# Side-chain recognition between a minibinder and a Gp13 family protein

The target, a Gp13 family phage protein from Dialister invisus, possibly a single domain of it: MIAIMPATKEQLHYFAQHIRKADAKEVFYATGIYDRTHLYVAVRHLKGVMAVTLSDGSLLGIGGIEPLNEDTAKVWLLLTTNVEKHKIEFIRWSMGFKETLLQHYRVITNEVWLCNYMHVVYLNYLGARWRRLKGNWGTFTITREEKVKDTDVHMGSRRTDGLTSLGHTTKE

The starting design, an 81-residue minibinder: MKKEELEKLKKEIEKALDELMEKAREVMKKDQERGSEVMFFAFIARAKVDFKPGEELKEELKEIRNLIKELEKKIEKFKKE

Computed backbone of the complex, before any changes:
Amino acid sequence: MIAIMPATKEQLHYFAQHIRKADAKEVFYATGIYDRTHLYVAVRHLKGVMAVTLSDGSLLGIGGIEPLNEDTAKVWLLLTTNVEKHKIEFIRWSMGFKETLLQHYRVITNEVWLCNYMHVVYLNYLGARWRRLKGNWGTFTITREEKVKDTDVHMGSRRTDGLTSLGHTTKE
Amino acid sequence: MKKEELEKLKKEIEKALDELMEKAREVMKKDQERGSEVMFFAFIARAKVDFKPGEELKEELKEIRNLIKELEKKIEKFKKE
Repeated sequence: MIAIMPATKEQLHYFAQHIRKADAKEVFYATGIYDRTHLYVAVRHLKGVMAVTLSDGSLLGIGGIEPLNEDTAKVWLLLTTNVEKHKIEFIRWSMGFKETLLQHYRVITNEVWLCNYMHVVYLNYLGARWRRLKGNWGTFTITREEKVKDTDVHMGSRRTDGLTSLGHTTKE
Repeated sequence: MKKEELEKLKKEIEKALDELMEKAREVMKKDQERGSEVMFFAFIARAKVDFKPGEELKEELKEIRNLIKELEKKIEKFKKE
């Protein structure tokens, strides 16, 4: 079973040593941070960091919630390599976590480096819609469901399209 | 409310949230689902405290403080079961 807790110094240190390669690249392109010591220092200064853990205490990742207004929250999540052996369980937990967030905010969103393939596929499973930005960056939104939308019908995407789905499986 | 008083209330609430999270962690050892409900709510409340500008936060801080008290009561019930 997956749970969230306040991240400890030890967990943040572990995260910096074991961050997924693609997430580390995303952080580098966003911030210029390229080494594990500076990454650790950076995450140590963040407030409200949650640790995402398995029941055996293994750290899957860290994340946070930043309200932008009463309607919208920015959410961020960076994963360790531990998630690679627990993808299905993590996705199932993420569906529940997303639904709980959507009880508090109509929209959850962030900017994503679109070359971070696992990140994009994961957000597509959660129902993300996309808007492209500059330089291989995009904004995702996941919105509390109020009406059935016809655009979801014409996507027609099969699961095999997930490998190429930088926004296509959720919006076409 | 003066800026100093608002910061004092904010720090009081941050401390109360830290304590609530610790109690929720203890409950999670016996009942992960119930403890996690409280923990998740505490993260939502902390995000509001951490992010919003002070004056906009004034009345919301009072509401959050009341909500923390309600969650503490829930946690104490869970501990006794």

The site was largely nonpolar. It included target strand residues I4, M5, P6, M50, I65 and P67, along with helical residues F97, T100, L101 and H104. The binder laid its second helix across this surface, with Q32 near the target's N-terminus and the following loop beside target P67.

All structures and binding changes were computed from predicted interfaces, and none was measured. Each candidate was built on the working design, the best so far, and its changes were kept only if it ranked higher.

## M to F at 39, F to M at 51

For binding to the target, M to F at position 39 with F to M at position 51 was predicted to be very harmful. In the second helix, M39 had rested on target I4, M5 and P6, while loop residue F51 lay against target E66 and P67. The candidate had no reliable pose. A rigid ring may have fitted poorly where a flexible chain had served, or the loop may have missed its aromatic group.

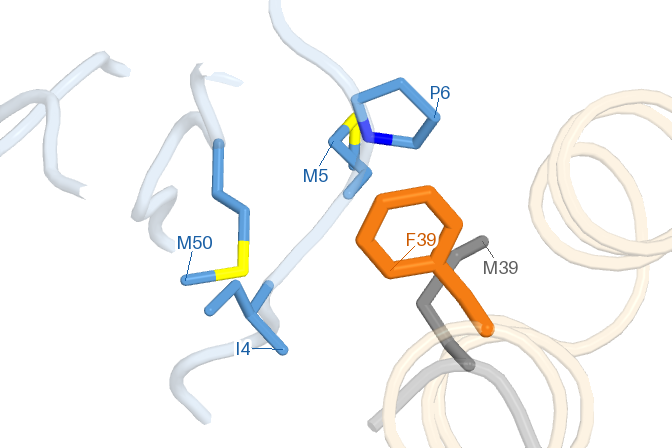
M to F at position 39 beside target I4, M5, P6 and M50, with the old side chain gray, the new one orange and target residues blue. Dashes in these pictures mark polar contacts in a single prediction; the text follows the consensus of the predictions, so the two can differ.

## E to H at 14, F to V at 43, A to V at 47

When E to H at position 14, F to V at position 43 and A to V at position 47 were introduced, predicted binding declined steeply. E14, in the first helix, had no steady contact. In the second, F43 had covered target I4, M5, P6 and M50, and A47 had met target I65 and P67. No convincing complex emerged. Valine could have left a hollow at 43 and crowded 47, and it is a weak helix former.

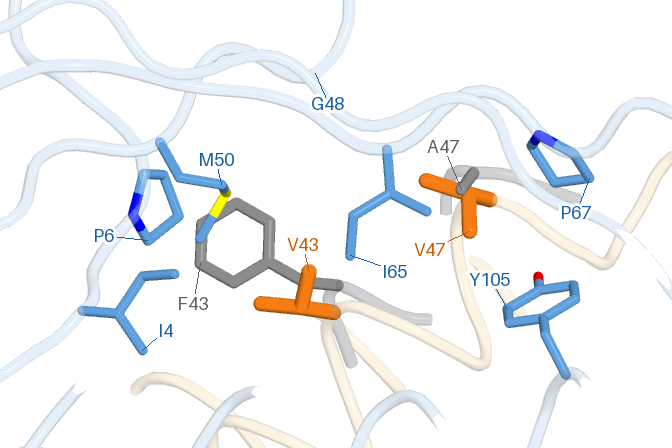
F to V at position 43 and A to V at position 47 near target I4, M50, I65 and P67.

## R to E at 25, F to Y at 43

With the working design as the baseline, R to E at position 25 and F to Y at position 43 sharply lowered predicted affinity. R25, in the first helix, had only grazed target M5 and P6. Its charge was reversed, while the ring at 43 gained a hydroxyl in nonpolar surroundings. The model found no dependable pose, leaving the cause unresolved.

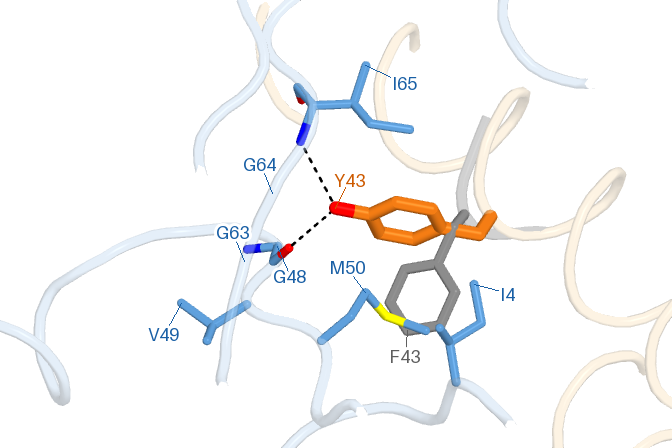
F to Y at position 43 among target I4, G48, M50 and I65.

## R to H at 25, M to E at 28

Relative to the working design, R to H at position 25 and M to E at position 28 seemed to disfavor complex formation in the model. Both first-helix residues had touched the target's opening strand only lightly. H25 now leaned on target M5, and E28 met target A3 and hydrogen-bonded to the backbone of target I4. These gains did not explain the decline, although stripping water from a carboxylate may have cost more than the bond returned.

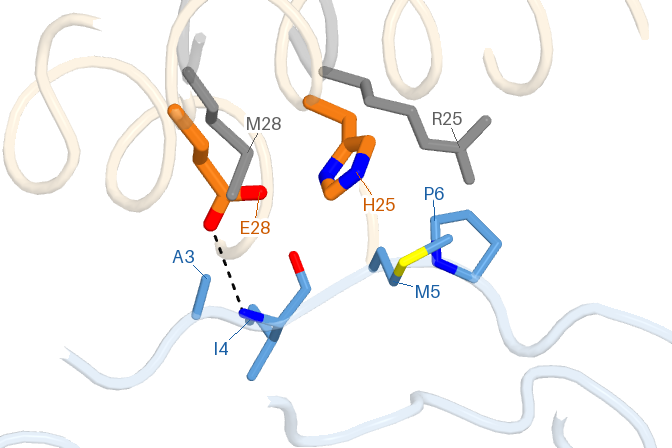
R to H at position 25 and M to E at position 28 beside target A3, I4, M5 and P6.

## R to V at 25, K to F at 48, F to I at 51

For binding to the target, R to V at position 25, K to F at position 48 and F to I at position 51 were predicted to be severely harmful. K48, in the second helix, had brushed target P67 and Y105. The candidate exchanged two positive charges for hydrophobic groups, gave up the ring against target P67, and had no credible pose. Every replacement of R25 had accompanied a decline, but always alongside other changes.

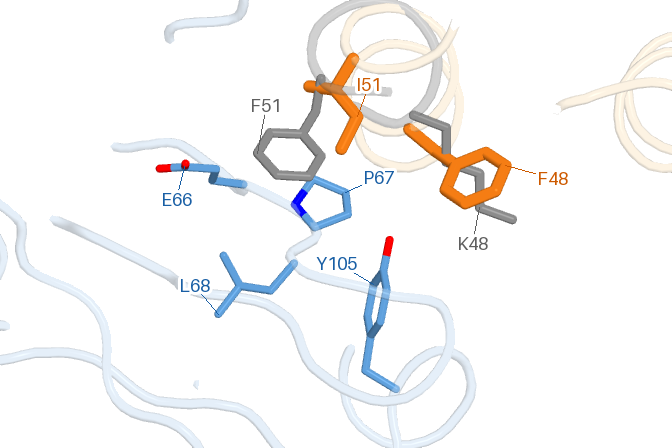
K to F at position 48 and F to I at position 51 near target E66, P67, L68 and Y105.

## F to L at 40, F to Y at 51, K to L at 52

When F to L at position 40, F to Y at position 51 and K to L at position 52 were introduced, predicted binding held roughly steady. Second-helix F40 had reached target I4, F97, T100 and L101. The smaller leucine lost L101, which binder I44 picked up. In the loop, Y51 retained the contacts of F51, and L52 met target P67 and N69, whereas K52 had skimmed target E70.

Binder M21 lost target P6, and binder Q32 lost its hydrogen bond to the backbone of target I2. Gains and losses may have cancelled, and the starting design remained the working design.

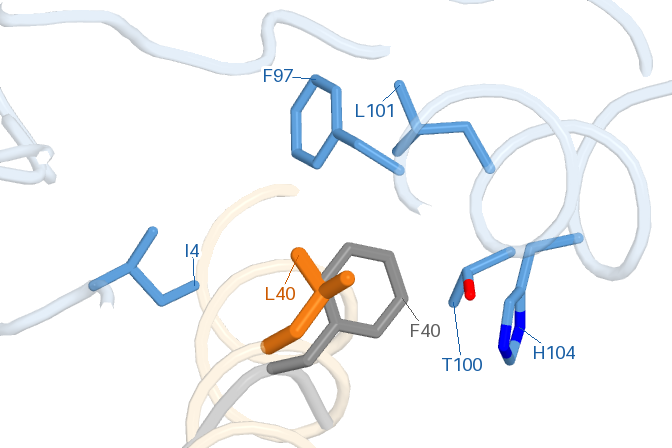
F to L at position 40 among target I4, F97, T100 and L101.

## Q to E at 32, A to V at 47, D to G at 50

With the working design as the baseline, Q to E at position 32, A to V at position 47 and D to G at position 50 greatly lowered predicted affinity. Q32 had touched target M1 and bonded to the backbone of target I2, and loop residue D50 had lain against target K47. No trustworthy pose remained. Glutamate lacks the amide's hydrogen-bond donor, glycine removed a possible charge attraction, and valine again added bulk at 47. Any of these could have contributed.

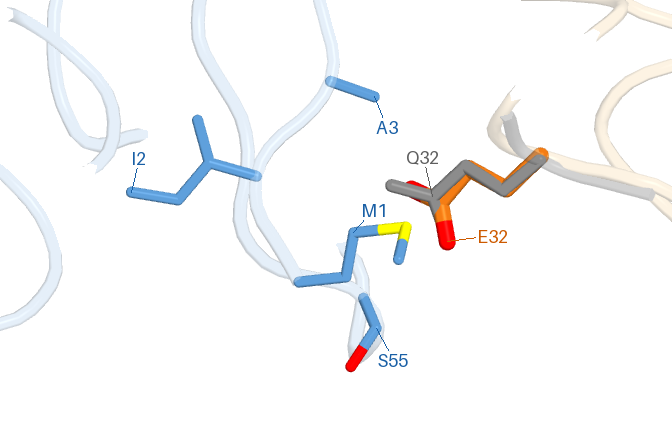
Q to E at position 32 beside target M1, I2, A3 and S55.

## F to L at 40, I to S at 44, F to R at 51

Relative to the working design, F to L at position 40, I to S at position 44 and F to R at position 51 seemed to strongly disfavor the modelled complex. I44, in the second helix, had rested against target H104. The candidate could not be placed with confidence. Because L40 had been tolerated in other company, suspicion fell on the small, polar serine and the charged arginine, each replacing a hydrophobic contact.

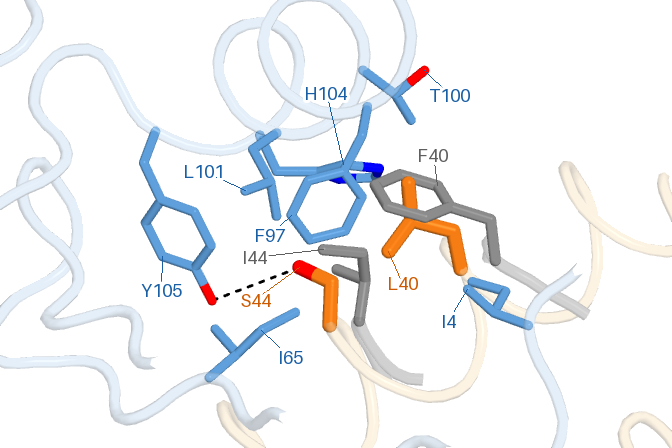
F to L at position 40 and I to S at position 44 near target I4, F97, L101 and H104.

## F to Y at 43, K to H at 48

For binding to the target, F to Y at position 43 with K to H at position 48 was predicted to be largely inconsequential. Y43 left target I4, M5 and P6, kept M50, and hydrogen-bonded to the backbone of target G48 and I65. H48 settled on target P67 and bonded to target Y105. Meanwhile, binder M39 and F40 both lost target I4.

Polar bonds apparently compensated for lost packing, and the changes were not kept. Tyrosine could evidently be accommodated, which hinted that E25 had contributed to the earlier decline.

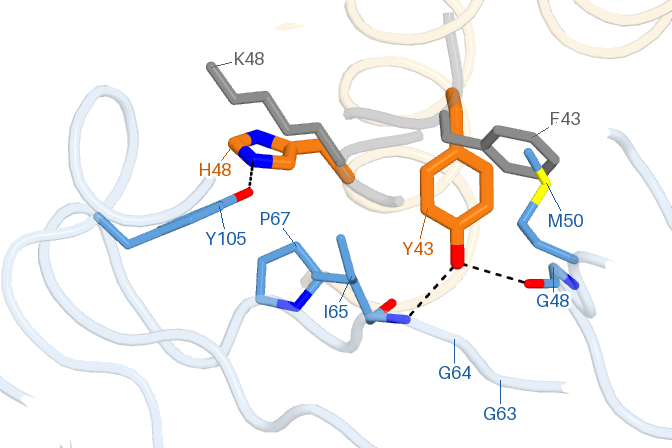
F to Y at position 43 and K to H at position 48 near target G48, M50, I65, P67 and Y105.

## M to W at 28, Q to V at 32, F to S at 40

When M to W at position 28, Q to V at position 32 and F to S at position 40 were introduced, predicted binding fell drastically. The model gave no secure pose. Serine could hardly fill the space between target I4, F97 and L101, valine could not reproduce the side-chain hydrogen bond of Q32, and tryptophan may have crowded the target's opening strand.

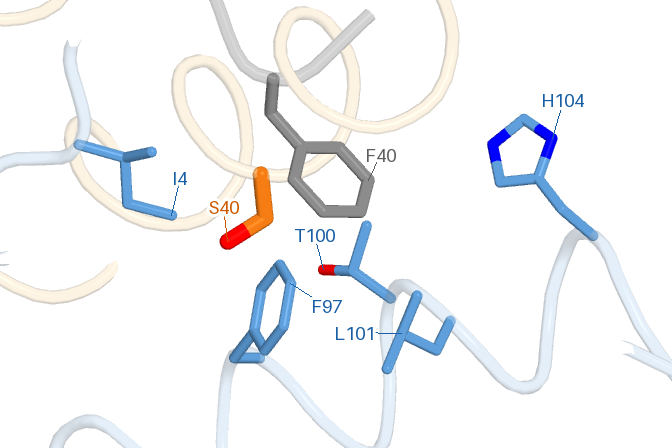
F to S at position 40 among target I4, F97, T100 and L101.

## R to N at 46, A to F at 47

With the working design as the baseline, R to N at position 46 and A to F at position 47 lowered predicted affinity dramatically, leaving no reliable pose. R46, in the second helix, had no steady target contact, whereas A47 sat against target I65 and P67. As with valine, a larger group at 47 plausibly held the helix away, although asparagine could also have weakened the helix itself.

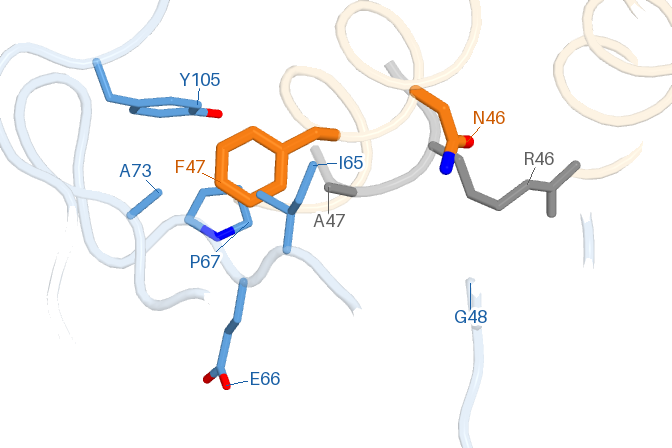
R to N at position 46 and A to F at position 47, with the candidate laid onto the earlier design's pose near target I65, E66, P67 and Y105.

## F to Y at 51, K to L at 52, E to Q at 56

Relative to the working design, F to Y at position 51, K to L at position 52 and E to Q at position 56 seemed to favor complex formation in the model. Y51 stayed on target P67 and added a hydrogen bond to its backbone. L52 had no steady contact, and Q56, in the third helix, just reached target E70, where removing a negative charge may have eased repulsion.

Elsewhere, binder S36 met target A3 and bonded to the backbone of target I4, and F40 gained target M50. The M21 and D50 contacts and the Q32 hydrogen bond were lost. Y51 and L52 had earlier given no net gain alongside L40, so retaining F40 or adding Q56 may have mattered. This candidate became the working design.

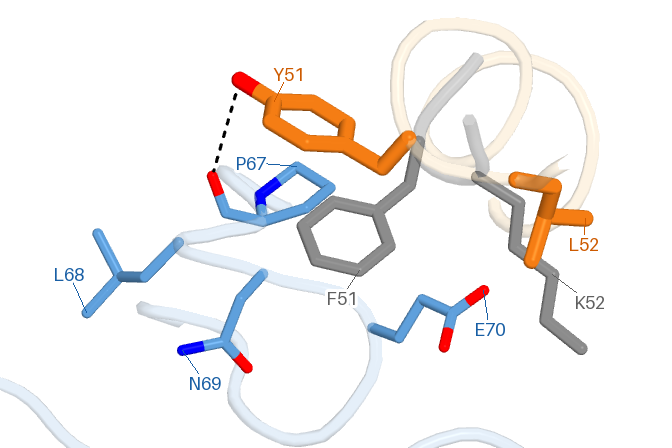
F to Y at position 51 and K to L at position 52, with the earlier binder laid onto the candidate's pose near target P67, N69 and E70.

## Q to R at 32, E to A at 37

For binding to the target, Q to R at position 32 with E to A at position 37 was predicted to be highly beneficial. Q32 had only rested on target M1. R32 lay along target M1 and A3 and hydrogen-bonded to the backbone of target M1, T53 and L54, as well as the T53 side chain. Its length and multiple donors probably let it bridge these segments.

Second-helix position 37 had no steady contact before or after, although alanine may have stabilized the helix. Both changes were carried into the working design.

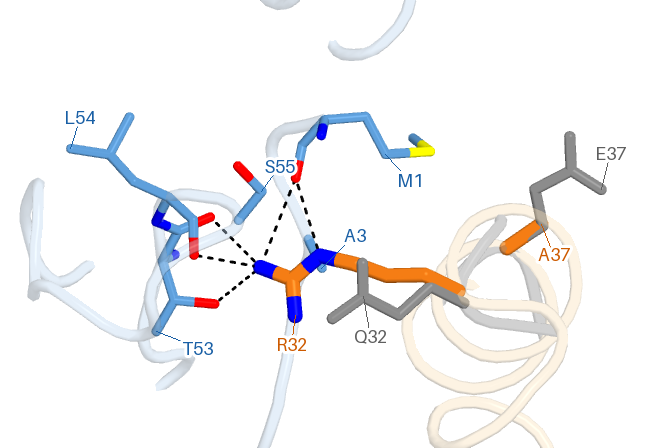
Q to R at position 32 and E to A at position 37 near target M1, A3, T53 and L54.

## S to H at 36, F to W at 43, N to K at 66

When S to H at position 36, F to W at position 43 and N to K at position 66 were introduced, predicted binding declined sharply. H36, in the second helix, preserved the serine's contacts. W43 traded target M5, P6 and V49 for G64, I65 and F97 and bonded to the backbone of target G48. Position 66, in the third helix, stayed clear of the target.

Binder R32, however, lost target A3 and its bonds to target T53. The larger rings may have shifted the helix enough to disturb that anchor.

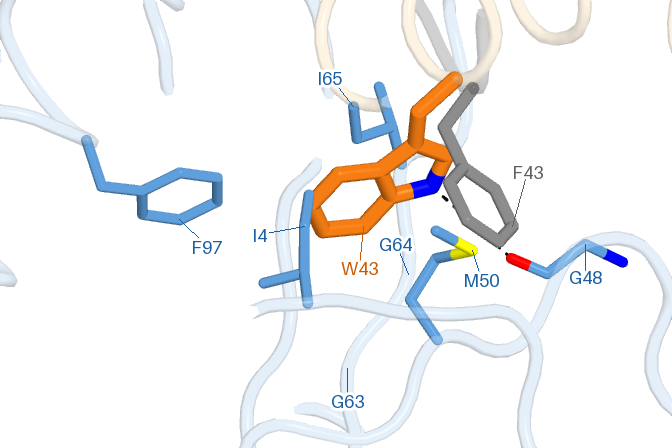
F to W at position 43 among target I4, G48, M50, I65 and F97.

## S to H at 36, F to L at 40

With the working design as the baseline, S to H at position 36 and F to L at position 40 greatly lowered predicted affinity. H36 kept its backbone bond and added packing against target I4 and W93, while L40 gave up target M50 and L101. Binder R32 again lost target A3 and T53. Both H36 candidates shared this loss, suggesting that histidine interfered with the arginine one helical turn away, though it was never tested alone.

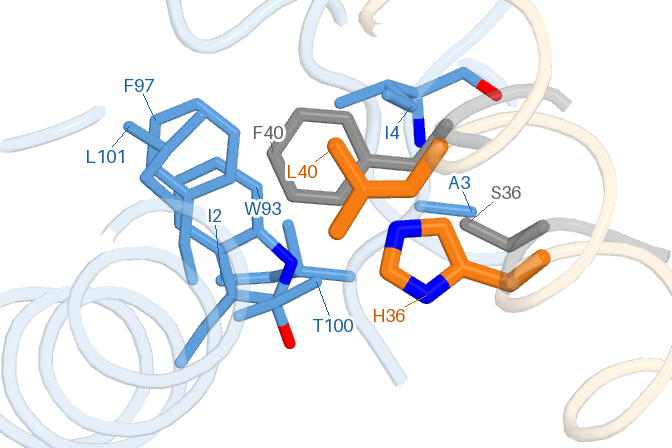
S to H at position 36 and F to L at position 40 near target A3, I4, W93, F97 and L101.

## The final design and the target's preferences

The best design carried R32, A37, Y51, L52 and Q56. It had a confidently modelled interface and was predicted to bind far better than the start.

Its sequence: MKKEELEKLKKEIEKALDELMEKAREVMKKDRERGSAVMFFAFIARAKVDYLPGEQLKEELKEIRNLIKELEKKIEKFKKE

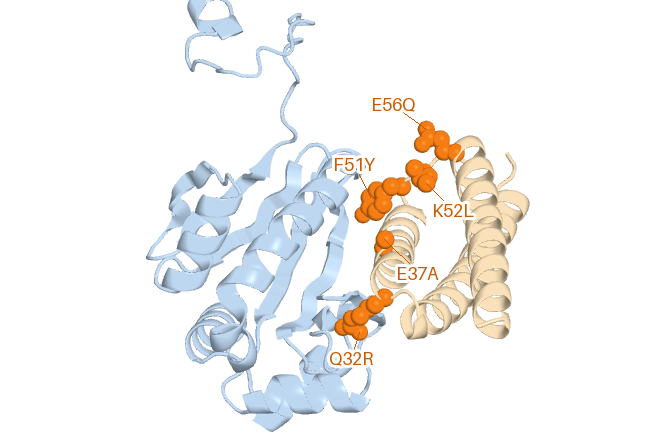
The whole final complex, with the target pale blue, the binder pale orange and side chains that differ from the start as orange spheres.

The predictions favored a hydrophobic helix face with hydrogen bonds at both ends. At its center, binder F40 and F43 covered the patch around target I4 and M50, supported by flexible M39, nonpolar I44 and small A47. At one end, the long donor R32 reached target M1, T53 and L54, while compact S36 bonded to the backbone of target I4. At the other, K48 bonded to target H104, and Y51 offered target P67 both a ring and a hydrogen bond.

The predictions disfavored candidates with more bulk at 36 or 47, serine at 40 or 44, valine or tryptophan at 43, glutamate or valine at 32, a replacement for R25, or no aromatic ring at 51. Because changes always came in groups, these preferences remained inferences. Added contacts were not enough in themselves, and the predictions favored those that left the hydrophobic center and the R32 anchor intact.